Student: The target is an SHSP domain-containing protein from the PVC group: MSEEKFLVPVAVLSEKPDAYELKVELPGIGKDEAELHVEGKTLTLKTHSKYQNPAGFRPVATEFERANYAMSADLPELADLTTLSAKLANGILTVEVKKRPETQAKKIDIQ

The starting nanobody, numbered sequentially along its chain, is: QVQLQESGGGLVQAGGSLRLSCAASGSTISTYDMGWYRQAPGKEREFVATISSGGFTLYADSVKGRFTISRDNAKNTVYLQMNSLKPEDTAVYYCAVSRGLRTTPTGPDAYWGQGTQVTVSS

Backbone model:
């Protein structure tokens, strides 16, 4: 049995002074149809659209406009994973993560 | 103007590994986002992996866990480590740089290499 086919979504990363923002185009995907998981520093997106390509159609075979999407991202060292947030609106998943303050070596006084 | 040259392709047995390199010249790449794309005969060029100037990496689901993208800004080079290769990975692999980390094979201000052939035999 063949596995489900996933498309790679169009995605663009923007870096803000205090955050990273990843915008992912997920046309036709409702928020209850997208799963976003973090494990370690890896962010994984998969969708499970309730709208399926019509079974039994081999139409203009290469012109699917609705599909499921999958991608993975490894977050950079400075990303504070406890601040991850995501919003899906108008077919755009926006993921934001704040940067940790730069960790400074602290002088430890010896008593 | 950036010029890109891929290397490291070749013929390999299924389950094997290859490491692709993409050397840049004409400008430093430290502020660019870089990526690997591939095109099999008769198919559209498809996204494989990208790495941002800030260290974000994105992967196509089909290669996650098997391929690793990395960059060495001091050598002006990006790499793709490909492990557990499958016949389905057979393609010409292209390196690209752009402003903005993107999964599309085209984008504003993109510069492309000439490609390196990877052939995975069963």
């Amino acid at each position: 049995m063949s596995e489900e086919k996933f498309l790679v979504p169009v995605a663009v990363l923007s870096e803000k002074p205090d955050a990273y923002e990843l915008k992912v185009e997920l046309p036709g995907i409702g928020k209850d149809e997208a799963e976003l998981h973090v494990e370690g520093k890896t962010l994984t997106l998969k969708t499970h659209s309730k709208y399926q390509n019509p079974a039994g159609f081999r139409p203009v075979a290469t012109e699917f406009e609705r599909a499921n999407y999958a991608m993975s991202a490894d977050l950079p060292e400075l990303a504070d994973l406890t601040t991850l947030s995501a919003k899906l609106a108008n077919g755009i998943l926006t993921v934001e993560v704040k940067k940790r303050p730069e960790t400074q070596a602290k002088k430890i006084d010896i008593q | 103007q950036v010029q890109l040259q891929e290397s490291g392709g070749g013929l390999v047995q299924a389950g094997g590994s290859l490491r692709l390199s993409c050397a840049a010249s004409g400008s430093t790449i430290s502020t660019y986002d870089m990526g690997w794309y591939r095109q099999a005969p008769g198919k559209e060029r498809e996204f494989v992996a990208t790495i941002s100037s800030g260290g974000f990496t994105l992967y196509a689901d089909s290669v996650k866990g098997r391929f690793t993208i990395s960059r060495d800004n001091a050598k002006n080079t990006v790499y793709l480590q490909m492990n557990s290769l499958k016949p389905e990975d057979t393609a010409v692999y292209y390196c690209a740089v752009s402003r903005g980390l993107r999964t599309t094979p085209t984008g504003p201000d993109a510069y492309w290499g000439q490609g390196t052939q990877v052939t995975v035999s069963s």

Tutor: All structures and binding outcomes here are computed predictions, not measurements.

Student: The first round is Leu101Tyr, in the binder's CDR3 loop. Leu101 rests against the target's Leu13, and their backbones share a hydrogen bond. What happens?

Tutor: The modelled interface deteriorates, and the starting design remains the current lead. The variant cannot be placed reliably on the target, so there are no contacts to explain why.

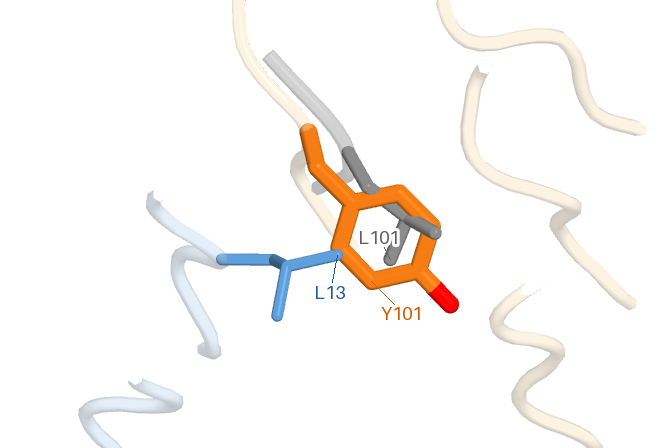
Leu101Tyr beside target Leu13, with the old side chain gray, the new one orange and the target blue. The close-ups each come from a single predicted structure, whose polar contacts are dashed; only those that persist from model to model count as bonds in the text.

Student: Next come Gly54Ser and Tyr59Ala in CDR2. Gly54 grazes target Glu15 and Pro76, while Tyr59 pairs its backbone with target Ser72.

Tutor: The modelled interface improves, making this the current lead. Ser54 hydrogen-bonds to Glu15, and Ala59 keeps the backbone bond, which needs no ring. Binder Leu58 also gains contact with target Leu22, and binder Lys64 bonds to target Thr44. A hydroxyl suits Glu15's carboxylate, but neither substitution can be credited alone.

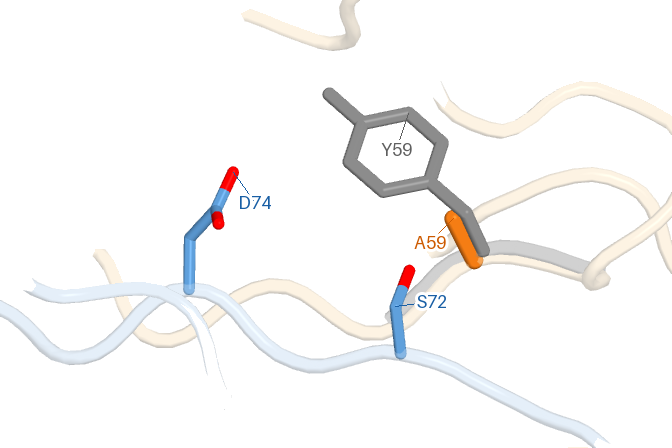
Tyr59Ala with target Ser72 and Asp74.

Student: What about Leu58Tyr with Leu101Trp? Leu58, in CDR2, lies against target Leu22, Met71 and Ala73, and Leu101 against Leu13.

Tutor: With that pair, the modelled interface deteriorates. Trp101 keeps the Leu13 contacts and reaches Leu22, while Tyr58 trades Leu22 and Ala73 for target Val8. The binder loses Ala59's backbone bond and two framework contacts, Phe47 with Val8 and Asp61's salt bridge to target Lys46. The larger rings may shift how it sits.

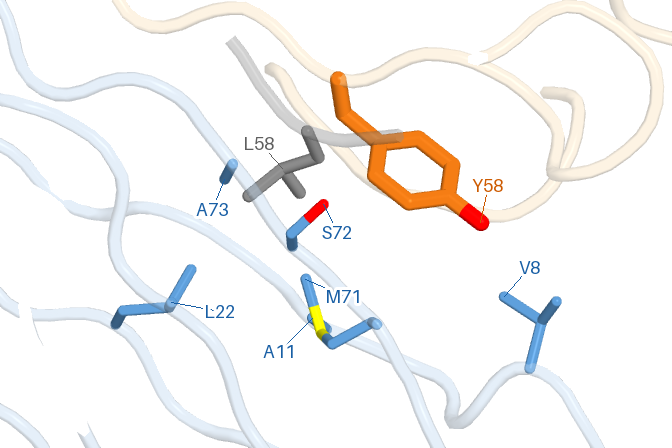
Leu58Tyr among target Val8, Leu22, Met71 and Ala73.

Student: Ser52, in CDR2, only brushes target Leu13. How does Ser52Thr fare?

Tutor: The modelled interface deteriorates sharply, and no dependable bound arrangement emerges. Threonine adds just a methyl group, so space here may be tight despite the sparse contact.

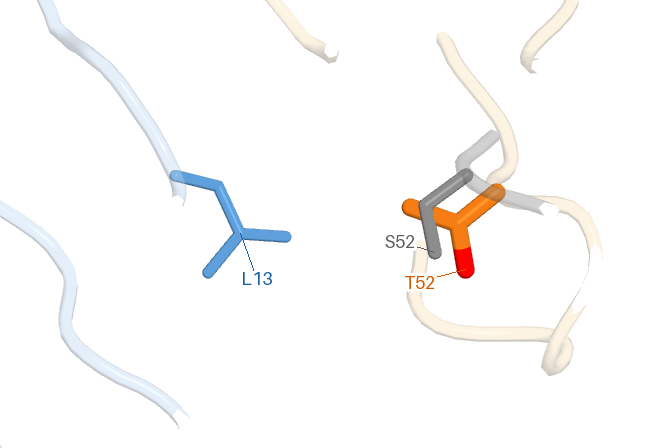
Ser52Thr near target Leu13.

Student: And Leu58Tyr alone, replacing the leucine that meets target Leu22, Met71 and Ala73?

Tutor: A large deterioration of the modelled interface follows, leaving the binder's position uncertain. That hydrophobic patch probably suits leucine better than a longer ring with a polar tip. The earlier pair suffers less, so Trp101 may partly compensate.

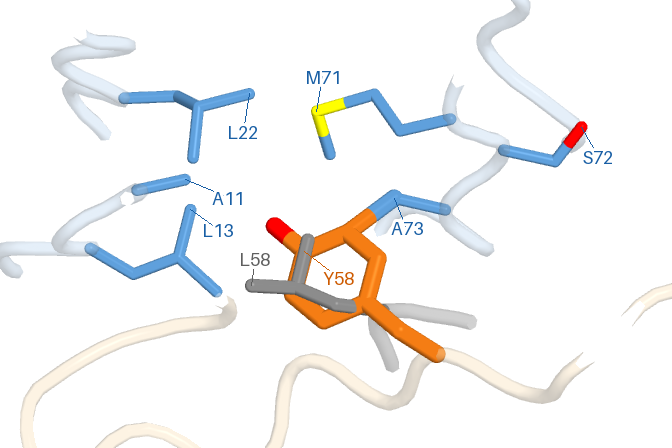
Leu58Tyr with target Leu13, Leu22, Met71 and Ala73.

Student: Now Phe56Tyr and Thr57Ser, both in CDR2. Phe56 nestles among target Leu13, Tyr20, Ala73, Leu75 and Pro76. Thr57 bonds to the backbone of target Asp74 through both its backbone and its hydroxyl.

Tutor: The modelled interface deteriorates badly. Both substitutions look conservative, but without a trustworthy complex this round cannot separate their effects.

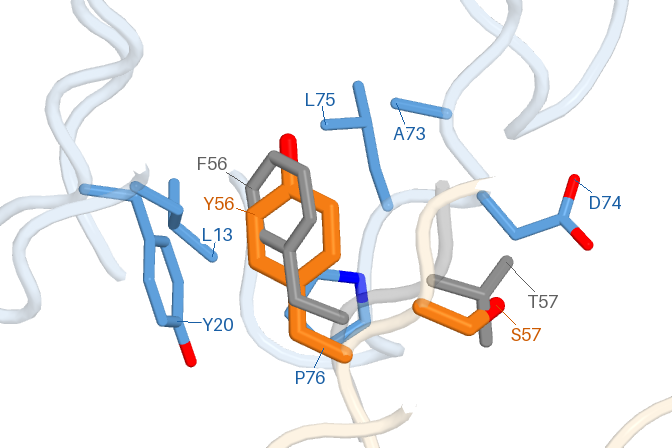
Phe56Tyr and Thr57Ser with target Leu13, Tyr20 and Ala73 through Pro76.

Student: What if Phe56Tyr goes into that same cluster while Thr57 stays?

Tutor: Again the modelled interface deteriorates greatly, with no reliable placement. One added hydroxyl is enough, perhaps because it crowds a largely nonpolar pocket or is buried without a bonding partner.

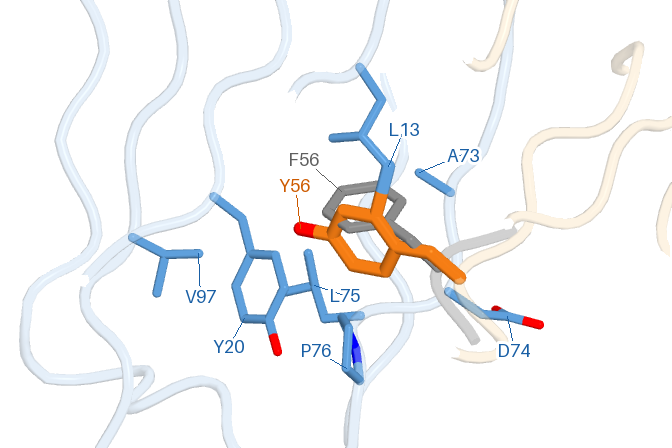
Phe56Tyr among target Leu13, Tyr20, Leu75, Pro76 and Val97.

Student: This round combines Ser54His and Thr57Arg. Ser54 bonds to target Glu15, and Thr57 to the backbone of target Asp74.

Tutor: Here the modelled interface deteriorates. His54 still bonds to Glu15 and leans on it and on target Tyr20. Arg57 lies against Asp74, keeping the backbone pairing but not the hydroxyl's bond. The added packing brings no net benefit, and the contacts do not settle which substitution is responsible.

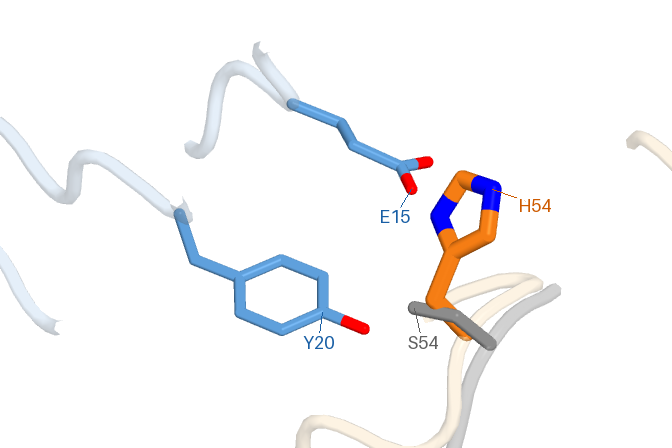
Ser54His beside target Glu15 and Tyr20.

Student: Ser53, in CDR2, has no lasting contact with the target. What does Ser53Tyr do?

Tutor: It improves the modelled interface and joins the current lead. Tyr53 lies against target Glu15 and hydrogen-bonds to it, apparently spanning a gap that serine cannot. The gain comes despite losing the salt bridge between binder Asp61 and target Lys46.

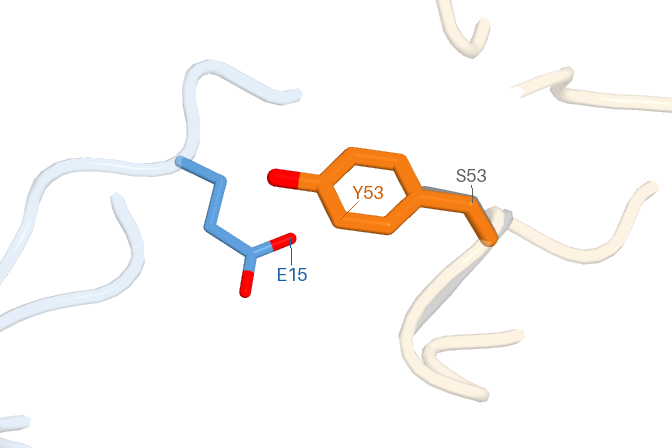
Ser53Tyr beside target Glu15.

Student: Next are Ser52Glu and Leu58Ile. Ser52 now skims target Leu13 and Glu15, and Leu58 still covers Leu22, Met71 and Ala73.

Tutor: The modelled interface deteriorates severely. Glu52 presses on Leu13 and puts a negative charge near Glu15, which loses its packing with binder Tyr53 and its bond to Ser54. Ile58 retains only Met71. Charge repulsion and a poorer hydrophobic fit could both contribute.

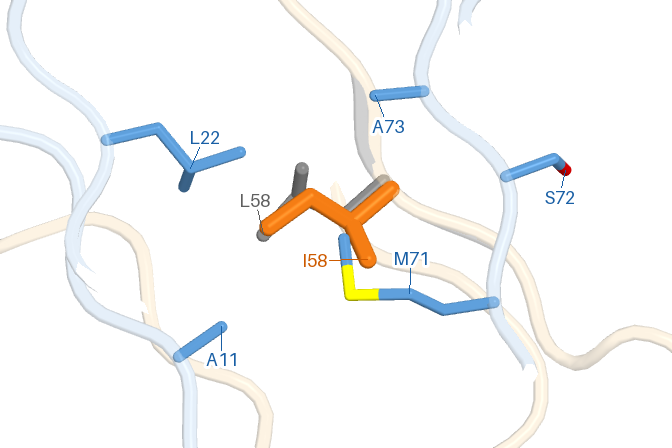
Leu58Ile with target Leu22, Met71 and Ala73.

Student: Tyr53 both touches and hydrogen-bonds to target Glu15. What comes of Tyr53Phe?

Tutor: The modelled interface holds about steady, and the current lead keeps tyrosine. Phe53 still lies on Glu15 without the bond, and binder Arg102 loses contact with target Val12. The ring therefore seems to matter more than its hydroxyl.

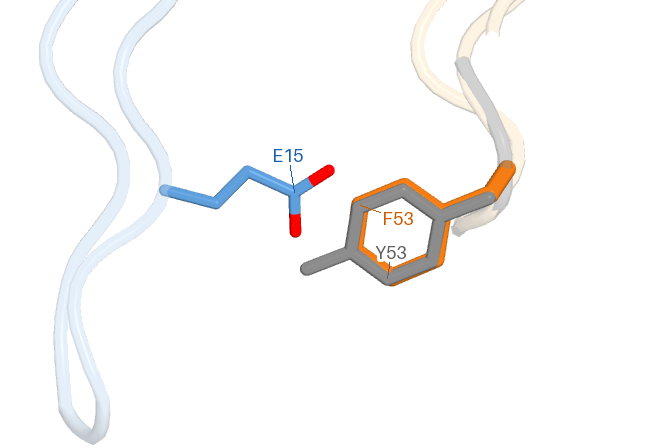
Tyr53Phe next to target Glu15.

Student: How about Ser52Phe, where serine lightly touches target Leu13 and Glu15?

Tutor: There is a large deterioration in the modelled interface. Phe52 meets Leu13, but hydrogen bonds disappear from binder Ser54 to Glu15, Thr57's hydroxyl to Asp74, and Leu101 to Leu13. New contacts, including Asp61's restored salt bridge, do not compensate. Every larger residue tried at 52 appears in a much poorer design, suggesting limited room.

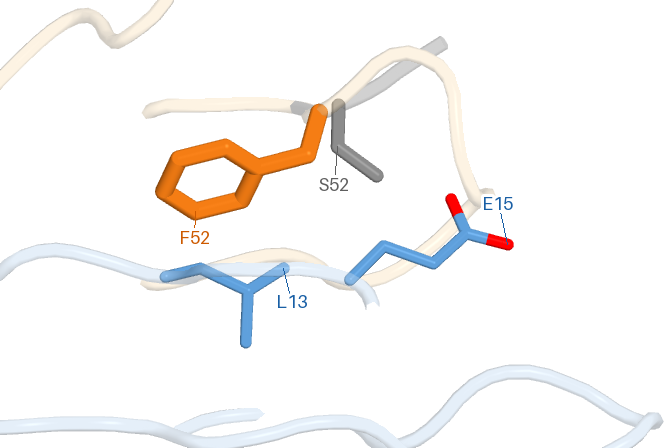
Ser52Phe with target Leu13 and Glu15.

Student: In CDR3, Leu101Asn comes with Thr104Asn. Leu101 sits on target Leu13, and Thr104 just reaches target Val10.

Tutor: The modelled interface deteriorates. Asn101 keeps both the backbone bond and the Leu13 contact, and Asn104 rests on Val10, so the contacts offer little explanation. A polar amide may be a poorer neighbor for Leu13, though that substitution is not isolated.

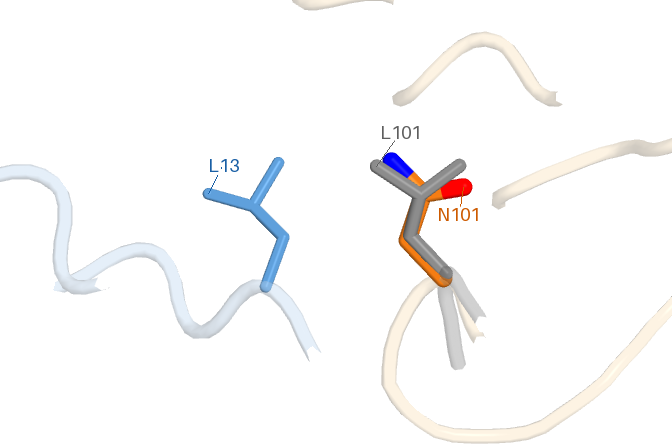
Leu101Asn beside target Leu13.

Student: What of Phe56Ile with Leu101Thr? Both old residues touch target Leu13, and Phe56 also meets Tyr20, Ala73, Leu75 and Pro76.

Tutor: Together they make the modelled interface deteriorate steeply. Thr101 preserves its position's contacts, but Ile56 misses Ala73 and Leu75. Binder Tyr53 lets go of Glu15, and Thr57 loses its hydroxyl bond. Isoleucine may underfill the pocket, although Thr101 could share the blame.

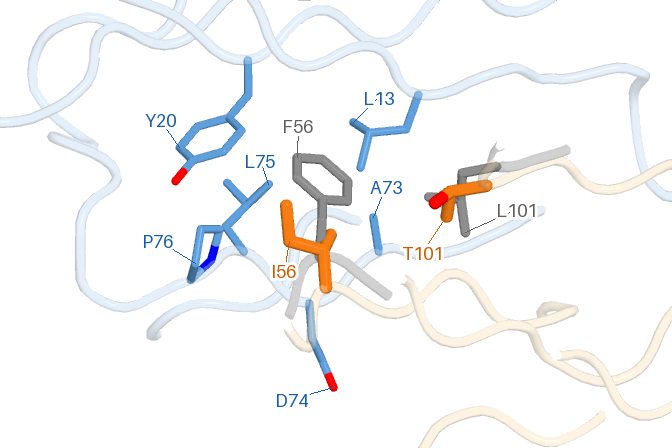
Phe56Ile and Leu101Thr with target Leu13, Tyr20 and Ala73 through Pro76.

Student: Thr57Tyr and Ala59Tyr alter residues whose backbones pair with target Asp74 and Ser72, respectively. What is predicted?

Tutor: The modelled interface deteriorates by a wide margin. Both pairings survive, Tyr57 trades threonine's side-chain bond for packing against Asp74, and Asp61's salt bridge returns. However, binder Tyr53 and Ser54 lose their hold on Glu15. The added bulk may displace CDR2.

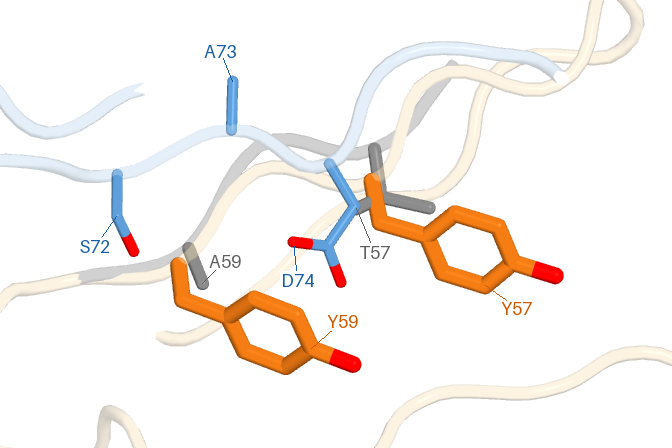
Thr57Tyr and Ala59Tyr along target Ser72, Ala73 and Asp74.

Student: Arg99, in CDR3, makes no persistent target contact. What happens with Arg99Val?

Tutor: The modelled interface deteriorates. Val99 makes none either, and binder Lys64 gains packing against target Thr44, so contacts do not explain it. An effect on loop shape or overall charge is possible.

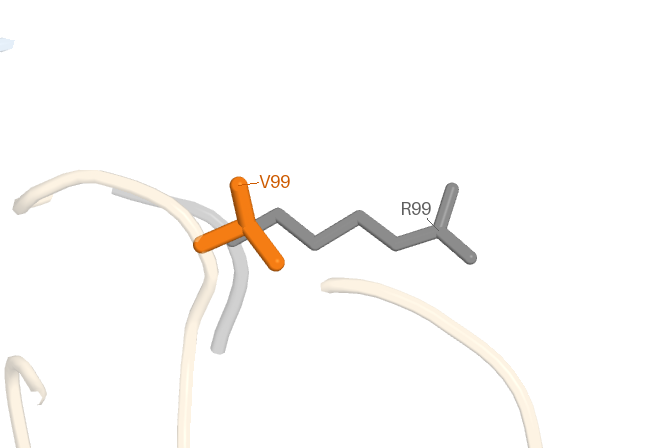
Arg99Val, with no target residue close enough to draw.

Student: And Thr57Ile? The threonine bonds to target Asp74's backbone through its own backbone and its hydroxyl.

Tutor: The modelled interface improves, and Ile57 enters the current lead. The backbone pairing stays, while packing against Asp74 replaces the hydroxyl bond. Like threonine, isoleucine is beta-branched, which may favor the extended backbone this pairing needs. Serine, arginine and tyrosine lack that branch, though each appears only alongside another substitution.

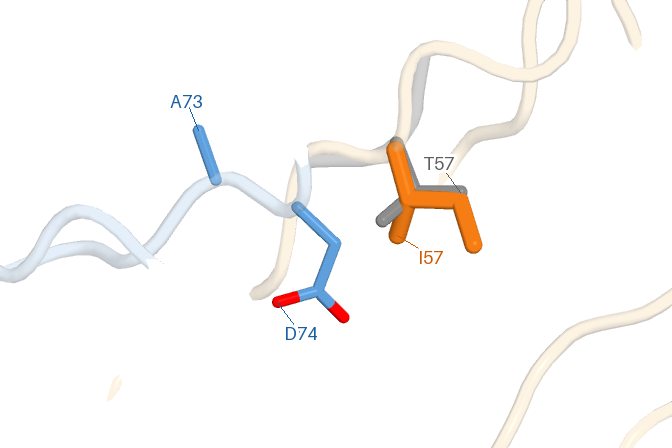
Thr57Ile beside target Ala73 and Asp74.

Student: Ser54 hydrogen-bonds to target Glu15. How does Ser54Lys turn out?

Tutor: The modelled interface deteriorates, so serine stays. Lys54 forms a salt bridge with Glu15, while binder Lys64 loses its packing against target Ser72. Restraining a long, charged side chain and stripping away its water may cost more than the bridge returns.

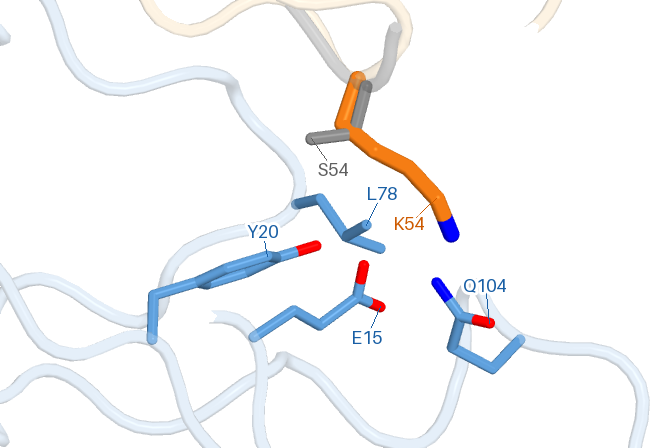
Ser54Lys with target Glu15, Tyr20, Leu78 and Gln104.

Student: Which design comes out best overall?

Tutor: The one carrying Ser53Tyr, Gly54Ser, Thr57Ile and Tyr59Ala. Its modelled interface is greatly improved over the start and is predicted with confidence. Its sequence is: QVQLQESGGGLVQAGGSLRLSCAASGSTISTYDMGWYRQAPGKEREFVATISYSGFILAADSVKGRFTISRDNAKNTVYLQMNSLKPEDTAVYYCAVSRGLRTTPTGPDAYWGQGTQVTVSS

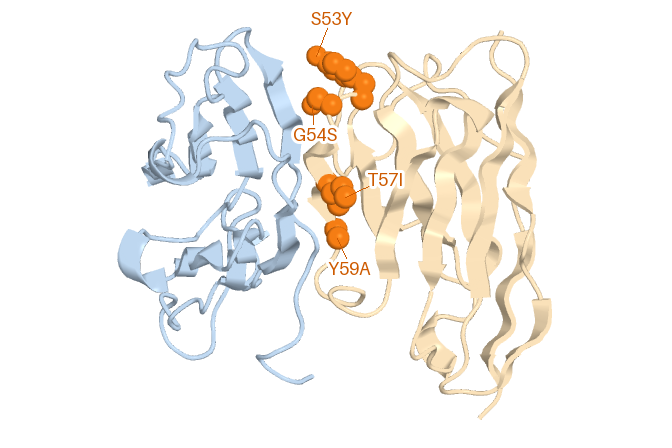
The whole final complex, with the target pale blue, the binder pale orange and side chains that differ from the start as orange spheres.

Student: So what does this target want from a binder?

Tutor: The predictions favor a CDR2 whose backbone at 57 and 59 pairs with the target strand at Asp74 and Ser72, with isoleucine at 57 and alanine sufficient at 59. Beside that pairing they favor closely fitting hydrophobic side chains: Phe56 against target Leu13, Tyr20, Leu75 and Pro76, and Leu58 against Leu22, Met71 and Ala73. Around target Glu15 they prefer an aromatic ring at 53 between small serines at 52 and 54, and all three hydrogen-bond to it in the final model.

CDR3 holds the target from Val8 to Leu13. Leu101 pairs with Leu13, Thr103 bonds to the backbone of Pro9 and Ala11, and Arg102 and Thr104 cover Val12 and Val10. The binder's framework residues Phe47, Asp61 and Lys64 add contacts, though they, like 102 and 103, are never varied.

The predictions argue against enlarging binder Ser52, putting tyrosine at 56, 58 or 101, placing lysine at 54, or swapping Arg99 for valine. They favor side chains that fit while preserving their neighbors' contacts, and an extra salt bridge or a bigger ring does not by itself ensure a better modelled interface.